Side-chain swaps in a minibinder against 15-hydroxyprostaglandin dehydrogenase

The target was the NAD(+)-dependent 15-hydroxyprostaglandin dehydrogenase from Percomorphaceae: SLKFSLYGTCLHFLLTVALLDINEAAAERPLQALEQQFGAEKTIFLKCDVESEEQIRAAFKKTVETFGGIDILCNNAGILNETSWEKTISINLMGVIRGTYVALEQMNRLSGGRGGVIVNTASMAGIGPFLSCPSYTASKFGVVGFTRAMAAASEASGYGVRFNAVCPGFVQTDLMTNIPVRLGQFSNLTAAAHQLVDVMGMVAVSDVAAAALELLTDNTKNGEALLVLQSGNMYMQFPSFNPTQNKPL

The starting binder had 70 residues: VDDFFRNRDAPSQFIVIVRITPSDDPDDGGASTDEALRRVDSLEADDDVYVSDAALMMLYLLAALKKALS

The two are predicted to dock like this:
Amino acid sequence: SLKFSLYGTCLHFLLTVALLDINEAAAERPLQALEQQFGAEKTIFLKCDVESEEQIRAAFKKTVETFGGIDILCNNAGILNETSWEKTISINLMGVIRGTYVALEQMNRLSGGRGGVIVNTASMAGIGPFLSCPSYTASKFGVVGFTRAMAAASEASGYGVRFNAVCPGFVQTDLMTNIPVRLGQFSNLTAAAHQLVDVMGMVAVSDVAAAALELLTDNTKNGEALLVLQSGNMYMQFPSFNPTQNKPL
Amino acid sequence: VDDFFRNRDAPSQFIVIVRITPSDDPDDGGASTDEALRRVDSLEADDDVYVSDAALMMLYLLAALKKALS
């Protein structure tokens, strides 16, 4: 309700958190941080390959068994590697779709869920093309399109689930490491990619997190793509589409 | 961009799932948000430990979410 808008929360809440990743070693320190913040009994780690629907279903089943349900899902899986376009699509786009559909089975109010919020990590490459990364661009356009379509479907059907995309620009940590290798056949565009970073600047990770928080906590946001750049944030506008108005050709 | 340019040859596949339960205990919030955010800042700055941008974003987000719901 409006009483619990960005400024009005006065309830106390317990958060329980599941962290899913294929890379157990890389998750060790983040998991320790979560356990310190929330308590070990309030956090779980589940090894999960988003290319595997079976592993996604198993991880979500375990999460629901442990916590009783799902209120928020953040689909943040992603790679950038133009030598592996099929894997790029499978992880960046299909991983989001798989995670979303499995989560919706639990969250959908029509099937006994409580509703909730899904935030999908897209990219500025989901808004406009990134010349050195065509397959990455395709995957992120797909995430934005999927997110907007799910938001519309949810509103029309009454799922009680909001869907939004966070679209980061260039993020501020070790950005330049190994970029030529990952550009594959477009590695001749490495200098152009660096020049674009220089022009647009980098975004702090905490700024991306703040944007995602806005999408999670503002219940008026459904179907939004929030671009996060060093120069500022922008809710993207998309052309209107009215299928009941046809123009003869 | 490390969700977009920084690479590990292994894919980053971070998914975060949160369950929210009302609590009658005002002290059930655990560590303060300022302390949690300082810990994430320290982890981000630690040259001896690699933490992905995705993981750092998740840590910042969850600390801020806890504050917003408190």
């Amino acid at each position: 309700s409006l009483k619990f808008s960005l400024y009005g929360t006065c309830l106390h809440f317990l958060l329980t958190v599941a962290l899913l990743d294929i890379n157990e070693a890389a998750a060790e320190r983040p998991l320790q941080a979560l356990e310190q913040q929330f308590g070990a009994e309030k956090t779980i780690f589940l090894k999960c390959d988003v290319e595997s629907e079976e592993q996604i279903r198993a991880a979500f089943k375990k999460t629901v068994e442990t916590f009783g349900g799902i209120d928020i899902l953040c689909n943040n899986a992603g790679i950038l590697n133009e030598t592996s376009w099929e894997k790029t699509i499978s992880i960046n786009l299909m991983g989001v779709i798989r995670g979303t559909y499995v989560a919706l089975e639990q969250m959908n109010r029509l099937s006994g869920g409580r509703g909730g919020v899904i935030v999908n990590t897209a990219s500025m490459a989901g808004i406009g093309p990134f010349l050195s990364c065509p397959s990455y661009t395709a995957s992120k356009f797909g995430v934005v399109g999927f997110t907007r379509a799910m938001a519309a479907a949810s509103e029309a059907s009454g799922y009680g689930v909001r869907f939004n995309a966070v679209c980061p620009g260039f993020v501020q940590t070790d950005l330049m490491t190994n970029i030529p290798v990952r550009l594959g056949q477009f590695s001749n565009l490495t200098a152009a990619a660096h020049q674009l970073v220089d022009v647009m600047g980098m975004v702090a990770v905490s700024d991306v997190a703040a944007a995602a928080l806005e999408l999670l906590t503002d219940n008026t946001k459904n179907g939004e793509a929030l671009l996060v750049l060093q120069s500022g944030n922008m809710y993207m506008q998309f052309p209107s589409f009215n299928p009941t108005q046809n123009k003869p050709l | 961009v490390d969700d977009f340019f920084r690479n590990r040859d292994a894919p980053s596949q971070f998914i975060v799932i949160v369950r929210i339960t009302p609590s009658d205990d005002p002290d059930d919030g655990g560590a303060s948000t300022d302390e949690a955010l300082r810990r994430v800042d320290s982890l981000e700055a630690d040259d001896d430990v690699y933490v992905s941008d995705a993981a750092l974003m998740m840590l910042y987000l969850l600390a801020a979410l806890k504050k917003a719901l408190s």

In the starting model, binder residues 15 to 21 formed a strand that hydrogen-bonded to two target strands, one around A18 and the other around I72. The binder's second helix lay against target helices around L34 and A209, while its loops and first helix made scattered contacts. All structures and outcomes here were computed, and none was checked by experiment. Each variant was made from the best design so far, the incumbent, and compared with it.

F4L + R6I changed two binder loop residues that had no stable contact with the target. Predicted binding was essentially unchanged. L4 grazed target L80 and I6 rested against target D174, apparently adding too little buried surface to matter. The starting design stayed the incumbent.

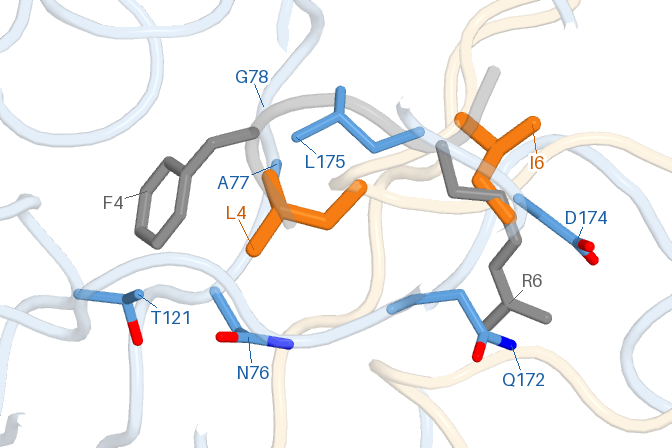
F4L + R6I near target N76, D174 and L175, with the old binder laid onto the new pose, old side chains in gray, new ones in orange and target residues in blue. Only one of the repeated predictions is pictured each time, with dashes for its possible hydrogen bonds; the discussion ignores those that don't recur across predictions.

Q13K replaced a binder loop glutamine that hydrogen-bonded to target D21, D49 and V50 and also touched I22 and A77. The modelled interface was about as good as before, and the swap was not kept. K13 lost those hydrogen bonds and lay against target I22, I79 and I91, while binder L69 lost contact with target F13. Packing by lysine's long aliphatic stem may have offset the losses.

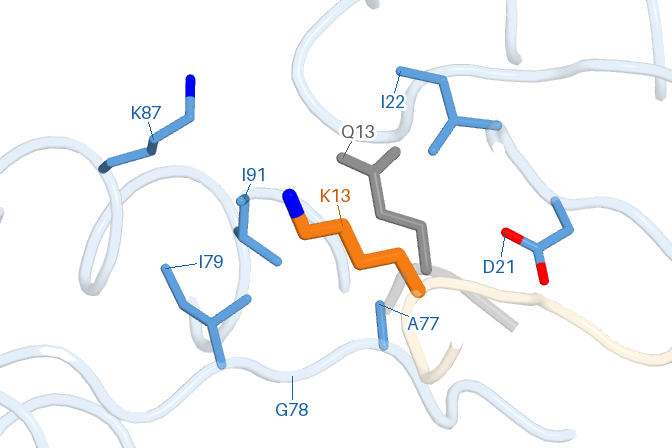
Q13K with target D21, I22, I79 and I91.

N7G removed the side chain of a binder loop residue with no lasting target contact. The variant was neither a better nor a poorer predicted binder and was set aside. G7 found no partner either, so the extra flexibility probably fell outside the interface.

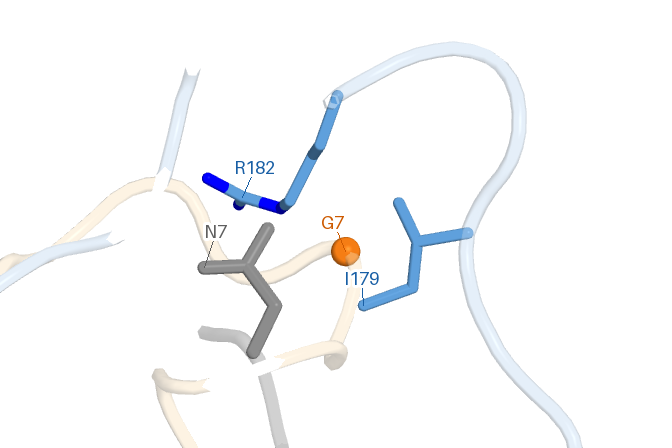
N7G near target I179 and R182, with the old binder laid onto the new pose.

S12Y + L62Y altered binder S12, a loop residue bonded backbone to backbone with target G78, and L62, which sat in the second helix against target V17 and F38. The pair was predicted to impair binding severely and was dropped. No reliable pose emerged. A large, polar-tipped tyrosine may not have fitted the hydrophobic space around L62, but either swap could have been responsible.

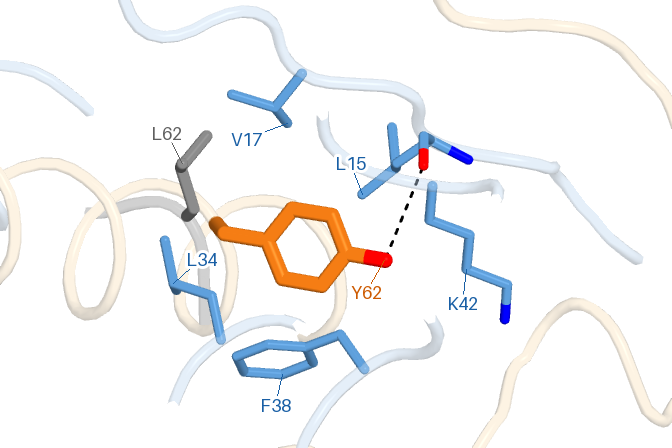
L62Y with target V17, L34 and F38.

K66R exchanged a lysine in the binder's second helix that touched target F38 and hydrogen-bonded to the backbone of Q37. Expected affinity held level, so lysine stayed. R66 still met F38 but lacked the hydrogen bond, and binder S12 lost its bond to target G78. The packing, which either long side chain could supply, may have mattered more than those bonds.

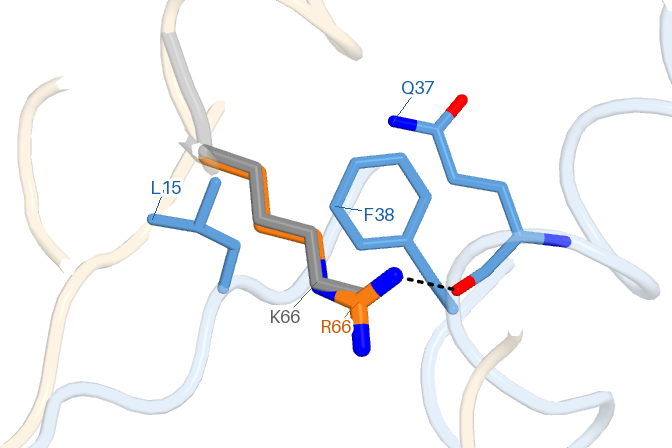
K66R with target L15, Q37 and F38.

V1E + A55Q changed the binder's N-terminal residue, which had no steady partner, and a second-helix alanine touching target P30. Predicted binding hardly moved, and neither swap was retained. E1 remained free, while Q55 kept P30 and hydrogen-bonded to the backbone of target A26. Binder A31 gained a backbone bond to target Q36, but binder Q13 and L62 lost their links to target D21 and V17, respectively. Gains and losses plausibly cancelled.

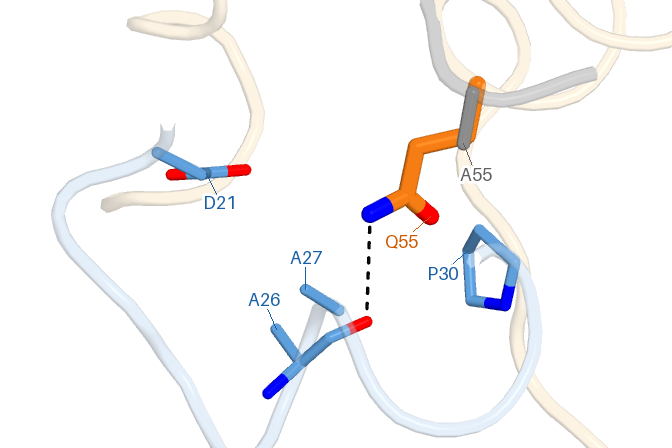
A55Q with target D21, A26 and P30.

F4W put a larger ring on a binder loop position with no persistent target contact. The modelled interface neither improved nor deteriorated, leaving the incumbent in place. W4 reached target N178, but with phenylalanine, leucine and tryptophan all faring alike, the position seemed to contribute little.

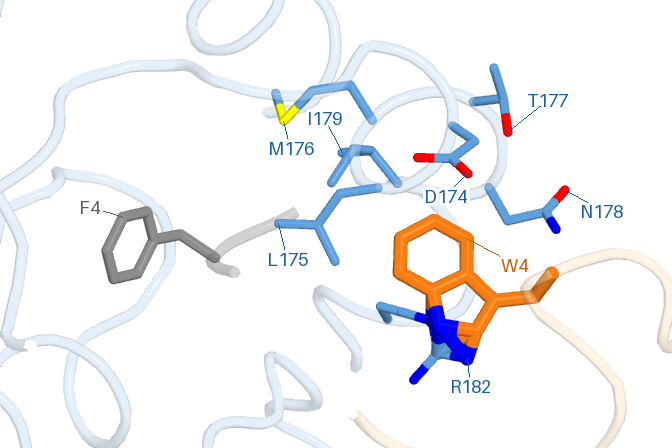
F4W near target D174, N178 and R182, with the old binder laid onto the new pose.

A31I enlarged a binder loop alanine that only brushed target Q37. This swap was expected to enhance affinity, and the variant became the incumbent. I31 packed against target Q36 and Q37 and formed a backbone hydrogen bond with Q36. That bond had also appeared in V1E + A55Q without a net benefit, so the likelier source of the gain was isoleucine covering the aliphatic parts of the two glutamines.

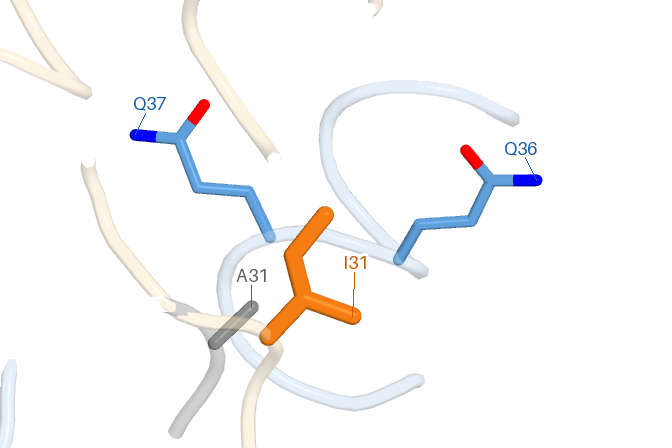
A31I with target Q36 and Q37.

I17F changed a binder strand residue that paired with the backbone of target A18 and sat among L20, F60, T63 and I70. The result was a poorer predicted binder, so isoleucine stayed. F17 kept all those contacts and added packing against target A18 and L73. The contacts alone did not explain the decline, though a rigid ring may have crowded a pocket that isoleucine already filled.

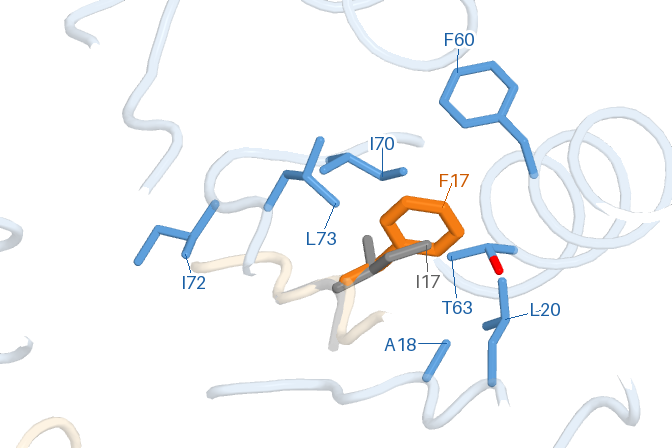
I17F among target L20, F60, T63, I70 and L73.

A68L lengthened a residue near the end of the binder's second helix, where alanine lightly touched target K3. The modelled interface deteriorated sharply, and the swap was discarded. L68 had no stable partner and the pose shifted. Binder I20 and I31 lost hydrogen bonds to target Y7 and Q36, respectively, and binder S23 came away from target F13. Perhaps the original pose had no room for leucine.

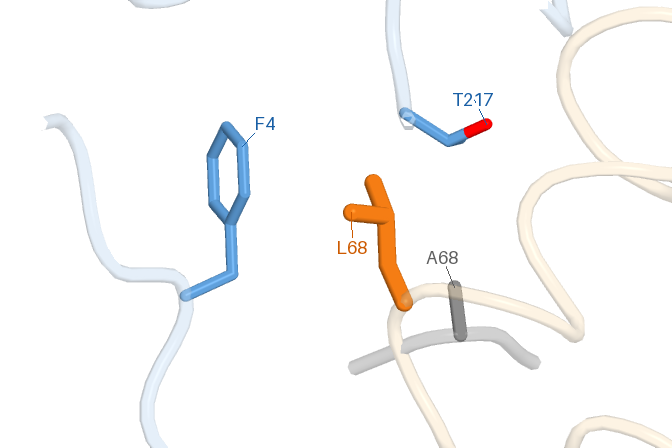
A68L near target F4 and T217, with the old binder laid onto the new pose.

L62P put proline into the binder's second helix, replacing the leucine that had lain against target V17 and F38. It was expected to reduce affinity greatly and was rejected. The binder could not be placed with confidence. Proline lacks the amide hydrogen a helix needs and probably disrupted both helix and packing. Together with the tyrosine variant, this suggested a need for a leucine-sized hydrophobic side chain.

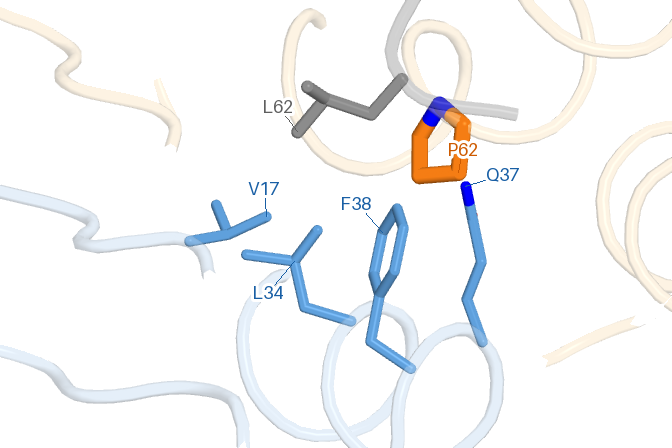
L62P near target V17, L34 and F38, with the variant laid onto the earlier design's pose.

E44T replaced a glutamate in the binder's first helix that just reached target V205. The swap was predicted to impair binding and was not carried forward. T44 made no lasting contact, a change too small to explain the result. One possibility is that beta-branched threonine supported the helix less well.

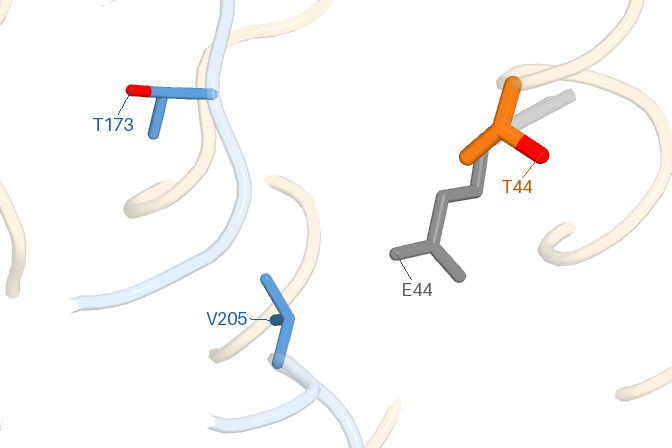
E44T with target T173 and V205.

V18P changed a binder strand valine that packed against target L15 and I72 and paired with the backbones of D71 and I72. The modelled interface deteriorated, and valine stayed. P18 only skimmed target T16, V17 and D71, although binder K66 gained packing against target Q37. Proline cannot donate a backbone hydrogen bond, which likely broke the local strand pairing.

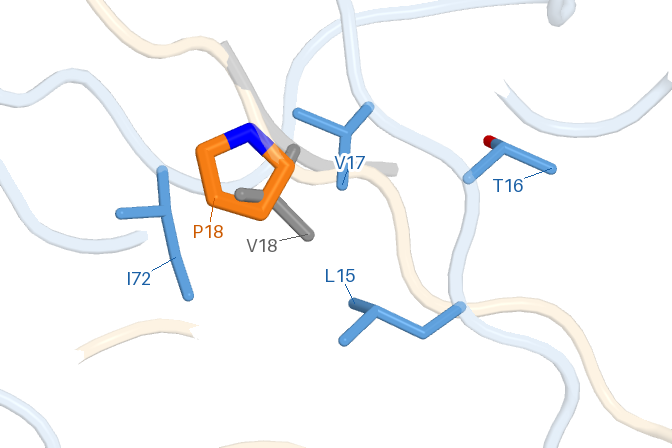
V18P with target L15, T16, V17 and I72.

D25S removed a negative charge from a binder loop position in glancing contact with target H12. The variant was a better predicted binder and took over as incumbent, with A31I retained. S25 touched H12 just as lightly, but contacts changed elsewhere. Binder D27 formed a salt bridge with target K42, and binder Q13 and F14 gained packing against target A77 and A27. Binder R19, S23 and M58 lost packing against target R114, F13 and L19, respectively. The benefit was probably indirect, perhaps from letting an aspartate-rich loop settle differently.

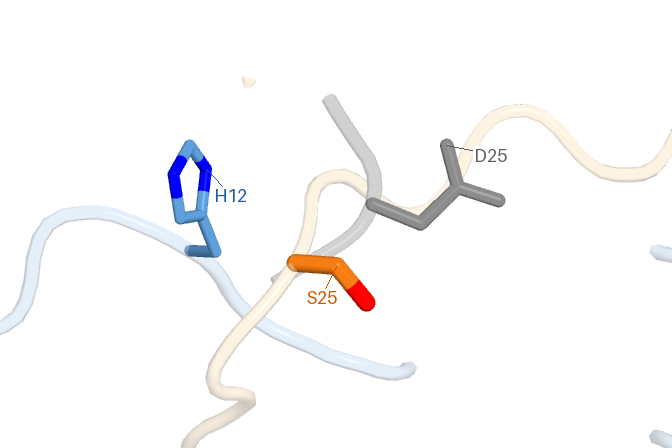
D25S beside target H12.

F14V + A63V shrank one binder residue and enlarged another. F14, just before the strand, touched target L19, D21, A27 and P30 and paired with the backbone of N76, while the backbone of A63, in the second helix, hydrogen-bonded to target Q37. Together the swaps were predicted to improve binding, and both joined the incumbent. V14 gave up the ring's packing but made backbone bonds to target N76 and A77, and V63 packed against Q37. Binder P11 gained a hydrogen bond to target N23, and binder R19 regained contacts with target T16 and R114. The salt bridge to target K42 disappeared, as did hydrogen bonds from binder D53 and L59 to target T173 and Q37. The strand may have seated better, but neither swap was tested alone.

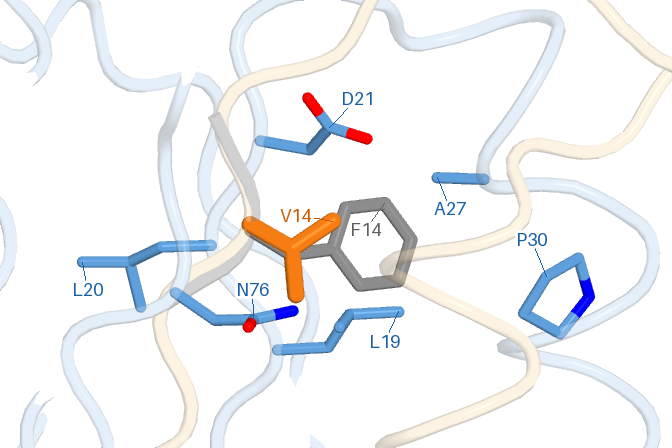
F14V with target L19, D21, A27, P30 and N76.

The best design overall, a far better predicted binder than the start and one with a confidently modelled interface, carried F14V + D25S + A31I + A63V: VDDFFRNRDAPSQVIVIVRITPSDSPDDGGISTDEALRRVDSLEADDDVYVSDAALMMLYLLVALKKALS

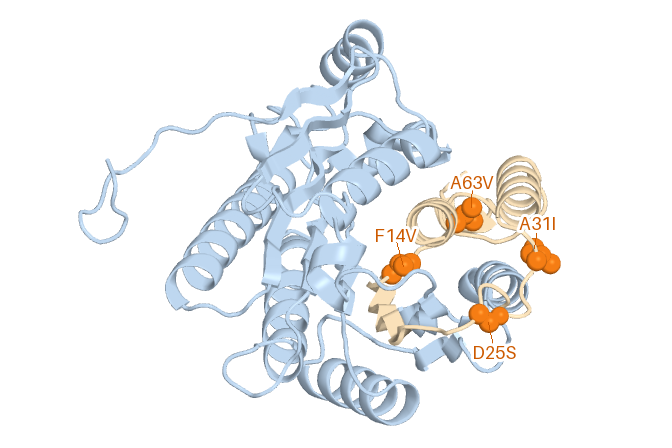
The final complex, with the target in pale blue, the binder in pale orange and side chains that differ from the start as orange spheres.

For this target, the predictions favored a binder with intact backbone pairing from V14 through T21, aliphatic side chains at I15, I17 and V18, and a second helix presenting hydrophobic M57, M58, L59, L61, L62 and L65. Binder R19 added a salt bridge to target D71, though it and most of those helix residues were never varied. At the edges, the models preferred isoleucine at binder position 31 against target Q36 and Q37, serine over aspartate at binder position 25, and valines at 14 and 63 as a pair. The swaps tried at binder positions 1, 4, 6, 7, 13, 55 and 66 made little difference. The predictions argued against proline at 18 or 62, extra bulk at 17 or 68, threonine at 44, and paired tyrosines at 12 and 62.